Reshaping an antibody interface against ribosomal protein S5

A phenylalanine near the end of a helix was the most distinctive residue of the site, its ring contacted by both chains of the starting antibody Fv. It belonged to the target, 30S ribosomal protein S5 from Paracoccus. All structures and binding changes described here were computed predictions, and none was measured.

Target sequence: MTGIPDFTISKLTVIDGQPNTRGNRLLASFNLNMPITAVTGCVLIEKAEGIVAAYGPTGKTPGGHKASANITDPVLARAVTRRAAVIYGAFTGREMSDE

Starting Fv: VH: QVQLVQSGAEVRKPGASVKVSCKASGDTLRNVIISWVRQAPGQGLEWMGGIFPVYEATNYAQAFQGRVTITANESTSTAYMELSSLRSEDTAIYYCARYTVTRRYFDYWGAGTLVTVSS VL: DIQMTQSPSTLSASIGDRVTITCRASEGIYDYLAWYQQKPGKAPKLLIYKASTLQSGAPSRFSGSGSGTDFTLTISSLQPDDFATYYCQQTYSSPWTFGGGTKLEIK

Predicted structure:
């Protein structure tokens, strides 16, 4: 099988938010660019146990229903997470785990 | 040898915006973060924000969040800082400086750009 | 944010004196600490990085020490060219904050 699709991360913005009630913390937002699609509003989240993960954006439809974009391929999700974490770490000095 | 060449002095009225440029002559902007640091007359140094141009990744000091926008054009090796809703307190010299991501220090500084905000 | 407390804010000294300037971080920054010299109308000039590494071209009378939270810049024998303002900066984590500065004046 071929590898994951080519992607780039652009416009990553460091946020360093406070933990929510579940202990999850918003670290950064960013855009995910791929040959056939671009996804704005992706997020890098630190979970309570210190593991980081990238997620697609969430939002609402005009009718008020939840909307989201998901990175469903686990190999792509890990690759996106690692690259976002490296970029975030260049500003913050933090070494991050995605396990 | 790397030099950071900044645009010339600017005069603005309160409420306006200003955009200052910083060109890295003799270098590319790979693996560096370009930061903006200001110094008001007689005052200390204040980090405003920075950009990692390869990724267009940014971080801003909280005091400037919402007023500062830092951008870069990697193909021209140029970073930009735009400060909006200017006040007289924004009168300062604005420096750009280059942070090396792997070595984690600022190795080169621009000469500064004076921005004067007056009625 | 990591606050950098620099002291003294002003220091009067004579040529030939040994001078020390201190800088304290509000949390551990390992050795990611830089020292700058600034003269009026000029950009800051890097003297020391990584707490103790002398920048190429900086005079050997400058030295830096410390790690963690407490750092010192030392000028072993003050020269006329050394009357300037000095800043520390943590380079560990953005926002990469500065100390308040030390103005070194001739006595």
């Amino acid at each position: 099988m071929t590898g994951i699709p080519d992607f780039t991360i652009s416009k990553l913005t460091v946020i360093d938010g406070q933990p929510n009630t579940r202990g999850n913390r918003l670290l950064a937002s960013f855009n995910l660019n791929m040959p056939i699609t671009a996804v704005t509003g992706c997020v890098l989240i630190e979970k309570a146990e210190g593991i980081v993960a990238a997620y697609g954006p969430t939002g609402k439809t005009p009718g008020g229903h939840k909307a989201s974009a998901n990175i469903t391929d686990p190999v792509l999700a890990r690759a996106v997470t690692r690259r976002a974490a490296v970029i975030y770490g260049a500003f913050t000095g933090r070494e991050m785990s995605d396990e | 040898q790397v030099q950071l060449v900044q645009s010339g002095a600017e005069v603005r009225k309160p409420g306006a915006s200003v955009k200052v440029s910083c060109k890295a002559s003799g270098d590319t902007l790979r693996n560096v973060i370009i930061s903006w640091v200001r110094q008001a007359p007689g005052q200390g140094l204040e980090w405003m924000g920075g950009i990692f141009p390869v990724y267009e990744a940014t971080n801003y000091a909280q005091a400037f969040q919402g007023r500062v926008t830092i951008t870069a054009n990697e193909s021209t090796s140029t970073a930009y800082m735009e400060l909006s809703s200017l006040r007289s307190e924004d009168t300062a010299i604005y420096y750009c400086a280059r942070y090396t991501v792997t070595r984690r220090y600022f190795d080169y500084w621009g000469a500064g750009t004076l921005v004067t905000v007056s009625s | 944010d990591i606050q950098m407390t620099q002291s003294p804010s002003t220091l009067s000294a004579s040529i030939g004196d040994r001078v020390t300037i201190t800088c304290r971080a509000s949390e551990g920054i390992y050795d990611y600490l830089a020292w700058y010299q600034q003269k009026p109308g000029k950009a800051p000039k890097l003297l020391i990085y990584k707490a103790s590494t002398l920048q190429s071209g900086a005079p050997s009378r400058f030295s830096g020490s410390g790690s963690g939270t407490d750092f010192t810049l030392t000028i072993s024998s003050l020269q006329p060219d050394d009357f300037a303002t000095y800043y520390c900066q943590q380079t560990y984590s953005s926002p990469w904050t500065f100390g308040g500065g030390t103005k070194l004046e001739i006595k």

Residues were numbered sequentially along each chain, and antibody residues are marked VH or VL. The phenylalanine, target F91, shared its helix with I87, A90 and T92, and was contacted by VH I33, F52 and N59 and by VL S94 and W96. Alongside it, CDR-H2 formed backbone hydrogen bonds with the target loop from K11 to V14. Each mutant was built on, and compared with, the best design so far, termed the baseline.

Our model suggested that VH R104→P greatly hindered recognition of the target. The CDR-H3 arginine had only grazed target G93, and the mutant could not be placed reliably. So slight a contact hardly explained the loss; proline may instead have distorted the loop.

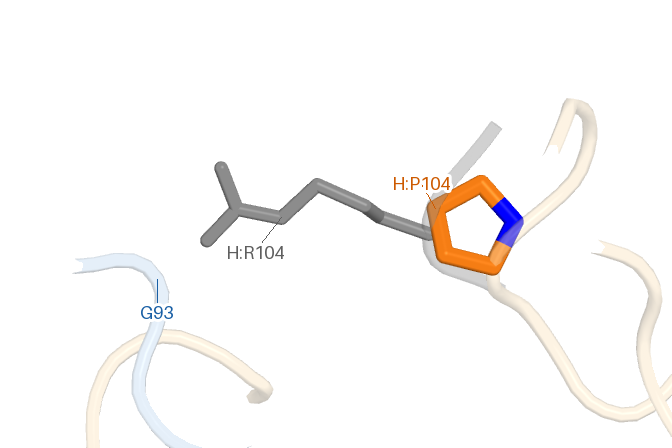
VH R104→P near target G93, overlaid on the earlier design's pose, with the old side chain gray, the new one orange and target residues blue. Each close-up shows one of several predicted models, with close polar atoms joined by dashes; some don't hold up in repeat predictions, and the text doesn't count them.

Engineered into the baseline, VH T58→V with VH N59→S tightened predicted binding. In CDR-H2, valine kept the backbone hydrogen bonds to target L12 and V14 and added contact with T13. Serine still lay against V14 and F91, while VH A57 now reached F91 too. A closer fit was plausible, though neither mutation could be credited alone. This mutant became the baseline.

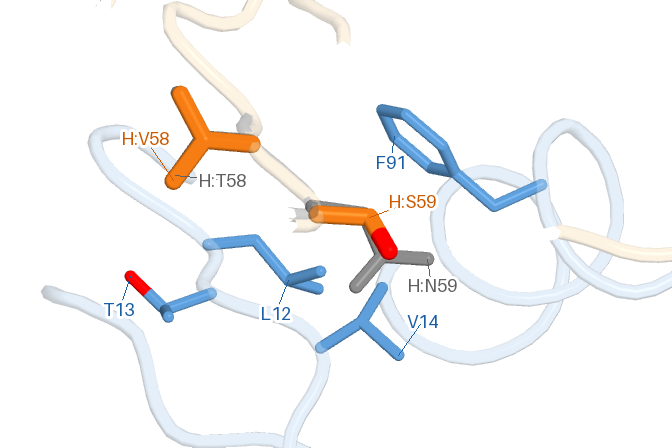
VH T58→V and N59→S with target L12, T13, V14 and F91.

The VH G50→I, VH S59→W mutant was predicted to be a much weaker binder than the baseline. The glycine had just brushed target F91, and the serine had touched both V14 and F91. No dependable complex emerged, perhaps because the added bulk crowded the space for the ring.

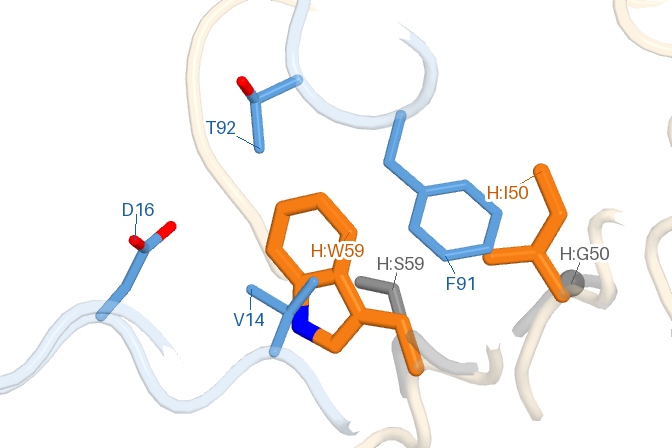
VH S59→W and G50→I with target V14, D16, F91 and T92.

The VH F52→M mutant bound the target better in the model. Phenylalanine at this CDR-H2 position had contacted target A90 and F91, whereas methionine contacted only F91. A flexible hydrophobic chain may have settled against the ring more easily than a second rigid ring. M52 was carried forward.

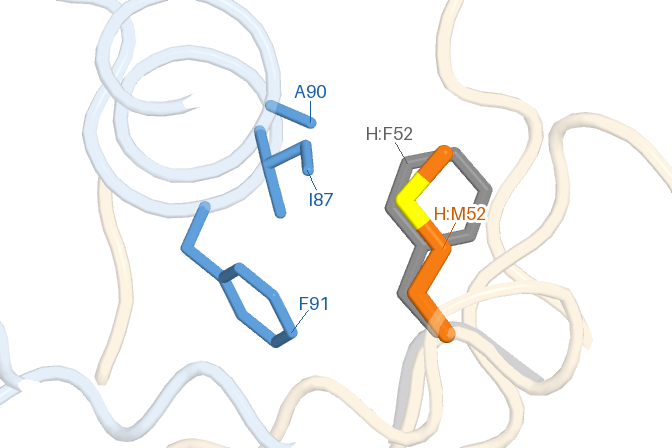
VH F52→M with target I87, A90 and F91.

VH G50→I, Y99→I and V101→L together produced far looser predicted binding than the baseline. In CDR-H3, V101 had rested against target A90 and Y99 had skimmed it. The mutant had no credible docked structure. The recurrence of G50→I cast suspicion on crowding near F91, without clearing the other mutations.

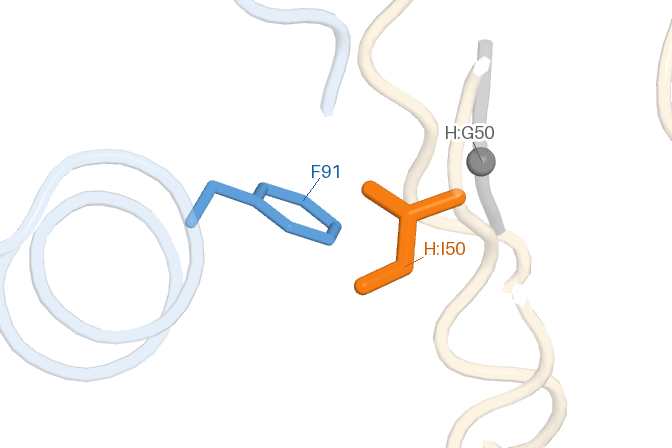
VH G50→I with target F91.

With VH Y55→N, VH R103→P and VL S94→G, the binder likely ranked above the baseline in predicted binding. Asparagine retained the backbone hydrogen bond to target K11 but gave up the tyrosine's contact with I87. In CDR-L3, glycine likewise kept the backbone bond to F91 while shedding the serine's packing. VH position 103 had no lasting target contact either way. Smaller side chains may have eased the backbone pairing, and all three mutations entered the baseline.

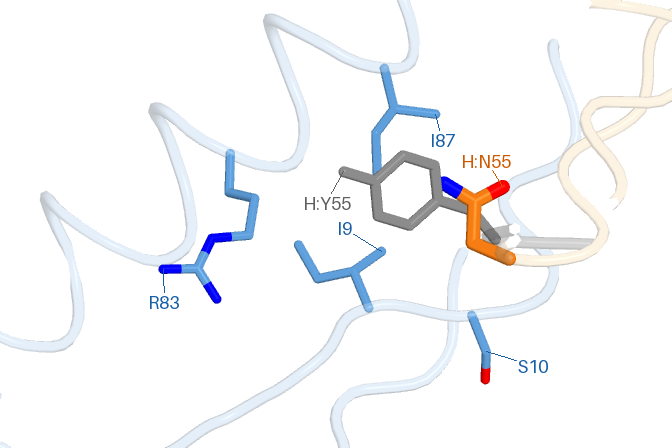
VH Y55→N with target I9, S10, R83 and I87.

The model indicated that VH S59→T hindered recognition. Threonine touched target V14 and F91 just as serine had, so the contacts did not explain the decline. Branching close to the backbone may have fitted poorly between these residues.

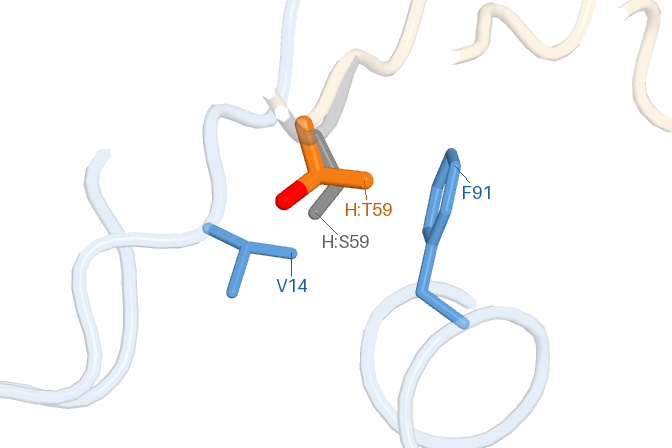
VH S59→T with target V14 and F91.

Introduced together, VH I33→R, VH S59→H and VL S93→G sharply loosened predicted binding. I33, in CDR-H1, had covered target A90 and F91, S59 had adjoined V14 and F91, and VL S93 had hydrogen-bonded to the T92 backbone. The resulting pose was too uncertain to interpret. Placing a charge against a nonpolar patch was one possible cause among the three changes.

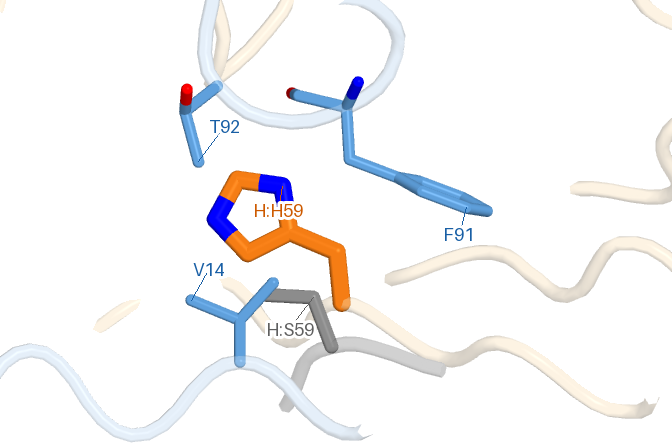
VH S59→H with target V14, F91 and T92.

The mutant carrying VH A57→F, VH R104→Q and VL W96→Y was a far weaker predicted binder. A57 had nestled against target L12 and F91, W96 had flanked F91, and R104 had lain at the margin by G93. The model could not settle on a complex, possibly because the alanine's position had no room for a ring.

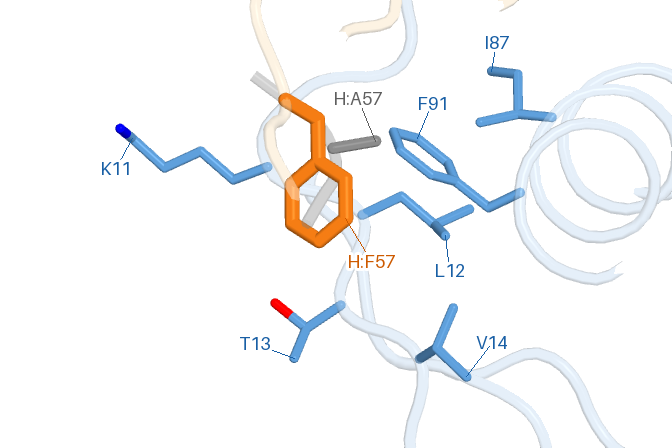
VH A57→F with target K11 to V14, I87 and F91.

The VH I51→L, VH S59→M, VL W96→V mutant was expected to bind about as well as the baseline, which was retained. Leucine remained peripheral to target F91, methionine kept the V14 and F91 contacts, and valine lost the tryptophan's hold on F91. CDR-L3 also shifted: the VL G94 backbone bond moved from F91 to T92, and VL S93 lost its bond to T92. Position 59 could thus accept a long, unbranched residue, at least when VL W96 shrank.

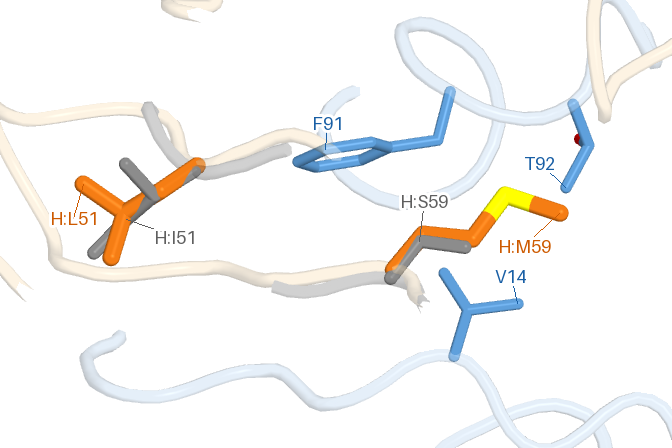
VH S59→M and I51→L with target V14, F91 and T92.

VH E56→D, VH V101→I and VL S93→P, compared with the baseline, produced equivalent predicted binding and were not kept. Aspartate still contacted target K11, and isoleucine still contacted A90. Proline lost the hydrogen bond to T92 and only skimmed F91 and T92. Meanwhile VH R104 gained packing against A90 and hydrogen bonds to the G89 and A90 backbone, which may have compensated.

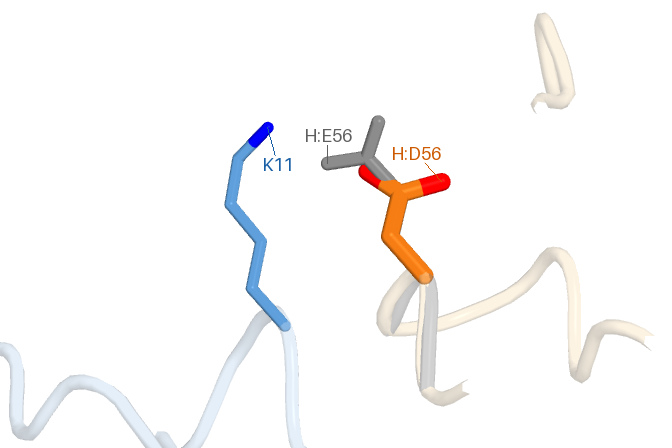
VH E56→D with target K11.

With VH N55→Y, the binder likely fell below the baseline in predicted binding. The restored tyrosine kept the K11 backbone bond and regained contact with target I87, but the same CDR-L3 shift appeared. This single reversion supported a contribution from asparagine to the earlier gain. The ring may have tilted the Fv, although the shift had accompanied a neutral result before and was not a sufficient explanation.

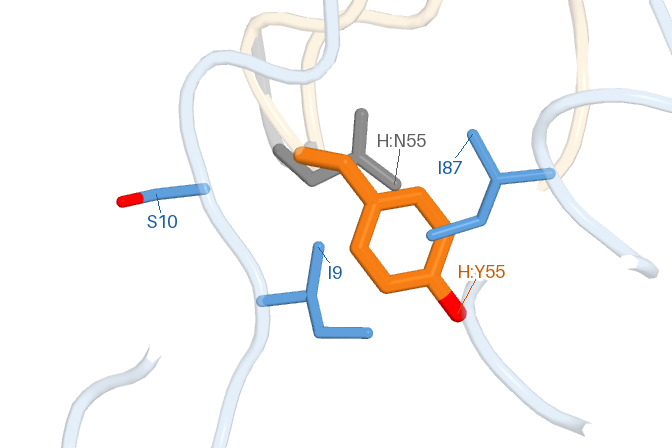
VH N55→Y with target I9, S10 and I87.

Our model suggested that VH M52→F with VH N55→Y severely hindered recognition. The rings recovered their contacts with target A90 and I87, respectively, and VL W96 reached T92, while CDR-L3 again shifted. The decline exceeded that for tyrosine alone, consistent with methionine suiting position 52 despite touching less of the helix.

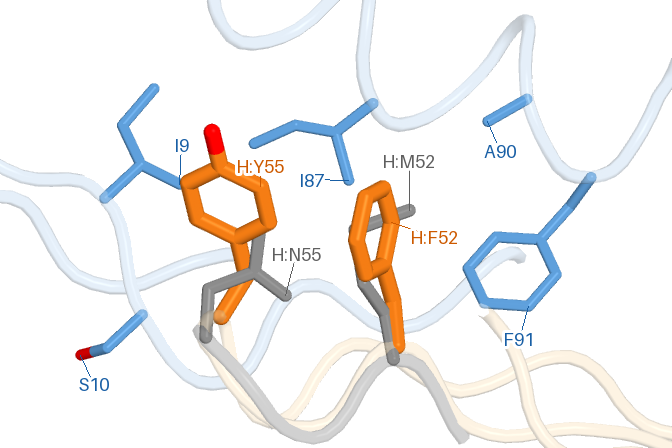
VH N55→Y and M52→F with target I9, S10, I87, A90 and F91.

Engineered into the baseline, VH N55→Y, VH V58→F and VL W96→Q loosened modelled binding substantially. Tyrosine again met target I87, and phenylalanine preserved the valine's bonds to L12 and V14 and its contact with T13. Glutamine exchanged packing against F91 for a hydrogen bond to its backbone, VH M52 reached A90, and CDR-L3 shifted. Tyrosine probably accounted for part of the loss, but the rest could not be assigned.

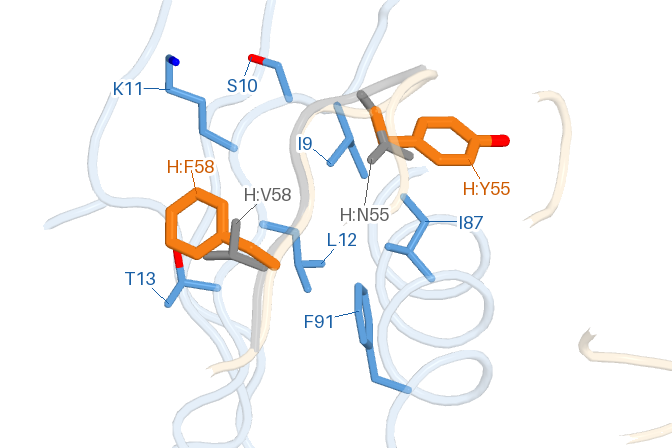
VH V58→F and N55→Y with target I9 to T13, I87 and F91.

The VH G50→H, VH I51→L mutant was computed to be a much weaker binder. Histidine pressed against target F91 and hydrogen-bonded to its backbone, while leucine stayed peripheral. CDR-L3 shifted, and VL W96 reached T92. Because I51→L had appeared in a neutral mutant, histidine was the likelier cause, presumably by filling space that glycine had left open.

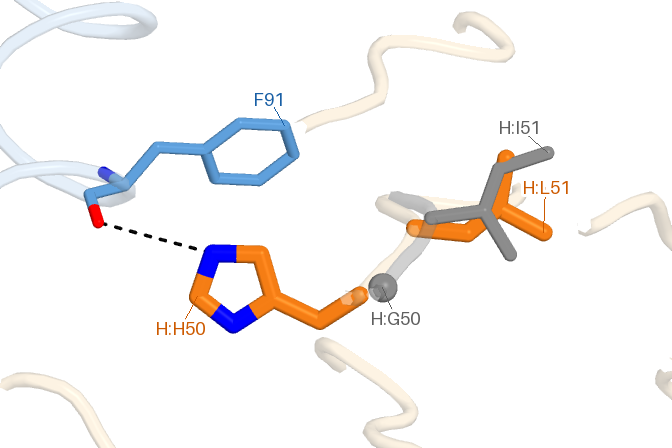
VH G50→H and I51→L with target F91.

The VL Y92→W, VL G94→R mutant bound far worse in the prediction. Tryptophan grazed only target T92, where tyrosine had also grazed G93. Arginine reached V14 and formed a salt bridge with D16, but the backbone bond to F91 disappeared, as did the bond from VL S93 to T92. The new charge pair apparently could not replace the anchoring of CDR-L3 to the helix.

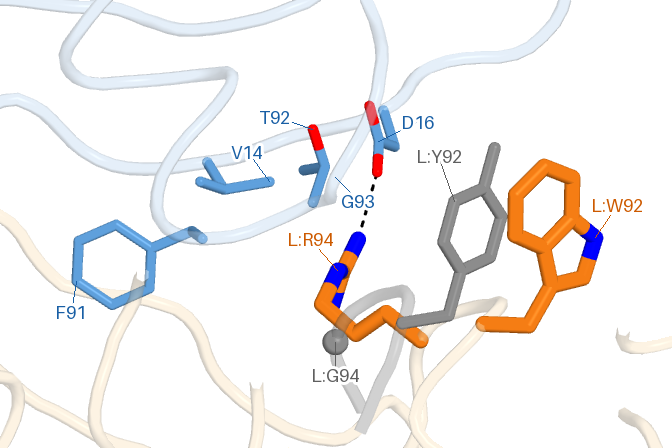
VL G94→R and Y92→W with target V14, D16, F91, T92 and G93.

VH M52→F, VH N55→Y and VL G94→S produced much looser predicted binding than the baseline. Phenylalanine contacted target F91, and tyrosine returned to I87. Serine lay against T92 and bonded to its backbone instead of that of F91, while VL S93 lost its hydrogen bond. The two VH reversions had already been very costly, so the serine's own effect remained unresolved.

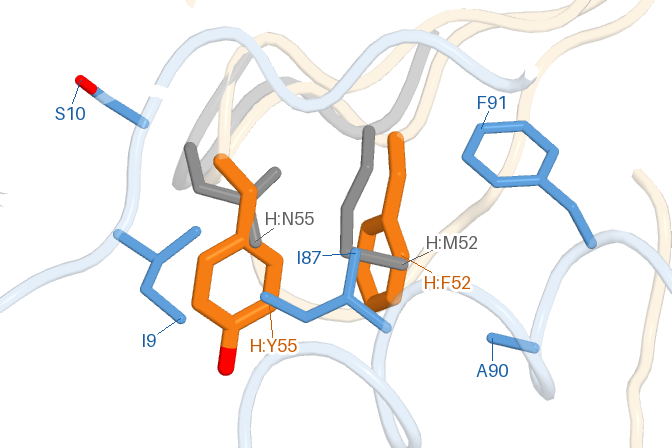
VH N55→Y and M52→F with target I9, S10, I87, A90 and F91.

The best design overall therefore carried VH F52→M, Y55→N, T58→V, N59→S and R103→P, with VL S94→G. Its interface was modelled with confidence, and its predicted binding far exceeded that of the starting Fv.

Final Fv: VH: QVQLVQSGAEVRKPGASVKVSCKASGDTLRNVIISWVRQAPGQGLEWMGGIMPVNEAVSYAQAFQGRVTITANESTSTAYMELSSLRSEDTAIYYCARYTVTPRYFDYWGAGTLVTVSS VL: DIQMTQSPSTLSASIGDRVTITCRASEGIYDYLAWYQQKPGKAPKLLIYKASTLQSGAPSRFSGSGSGTDFTLTISSLQPDDFATYYCQQTYSGPWTFGGGTKLEIK

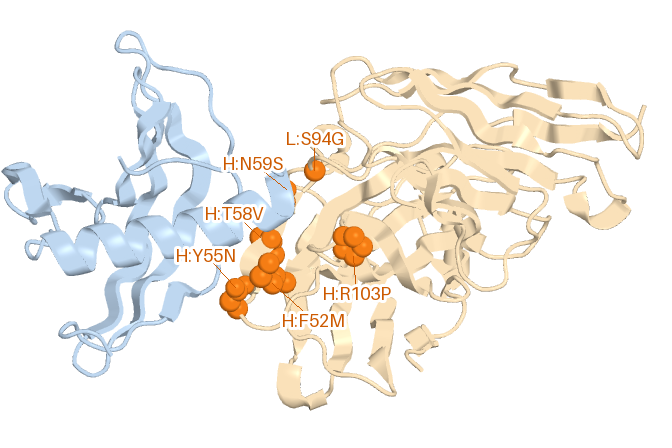
The final complex, with the target pale blue, the binder pale orange and side chains differing from the start as orange spheres.

Taken together, the predictions favored an uncrowded, largely nonpolar pocket for target F91, lined by VH I33, a flexible M52, a small A57 and VL W96, with VH V101 against neighboring A90. They favored glycine at VH 50 and serine over threonine at VH 59, where methionine was tolerated in combination. The target loop called for backbone pairing, with K11 bound by a compact VH N55, and L12 and V14 by VH V58. At the helix end, the preferred design bonded VL G94 to F91 and VL S93 to T92, although some rearrangement there was tolerated.

The predictions argued against aromatic rings at VH 52 and 55 and proline at VH 104. Less directly, they disfavored bulk at VH 50 and 57, rings at VH 59, and arginine at VH 33 or VL 94. Extra contacts with I87 or D16 brought no predicted benefit; the favored design left room for F91 and kept its backbone hydrogen bonds.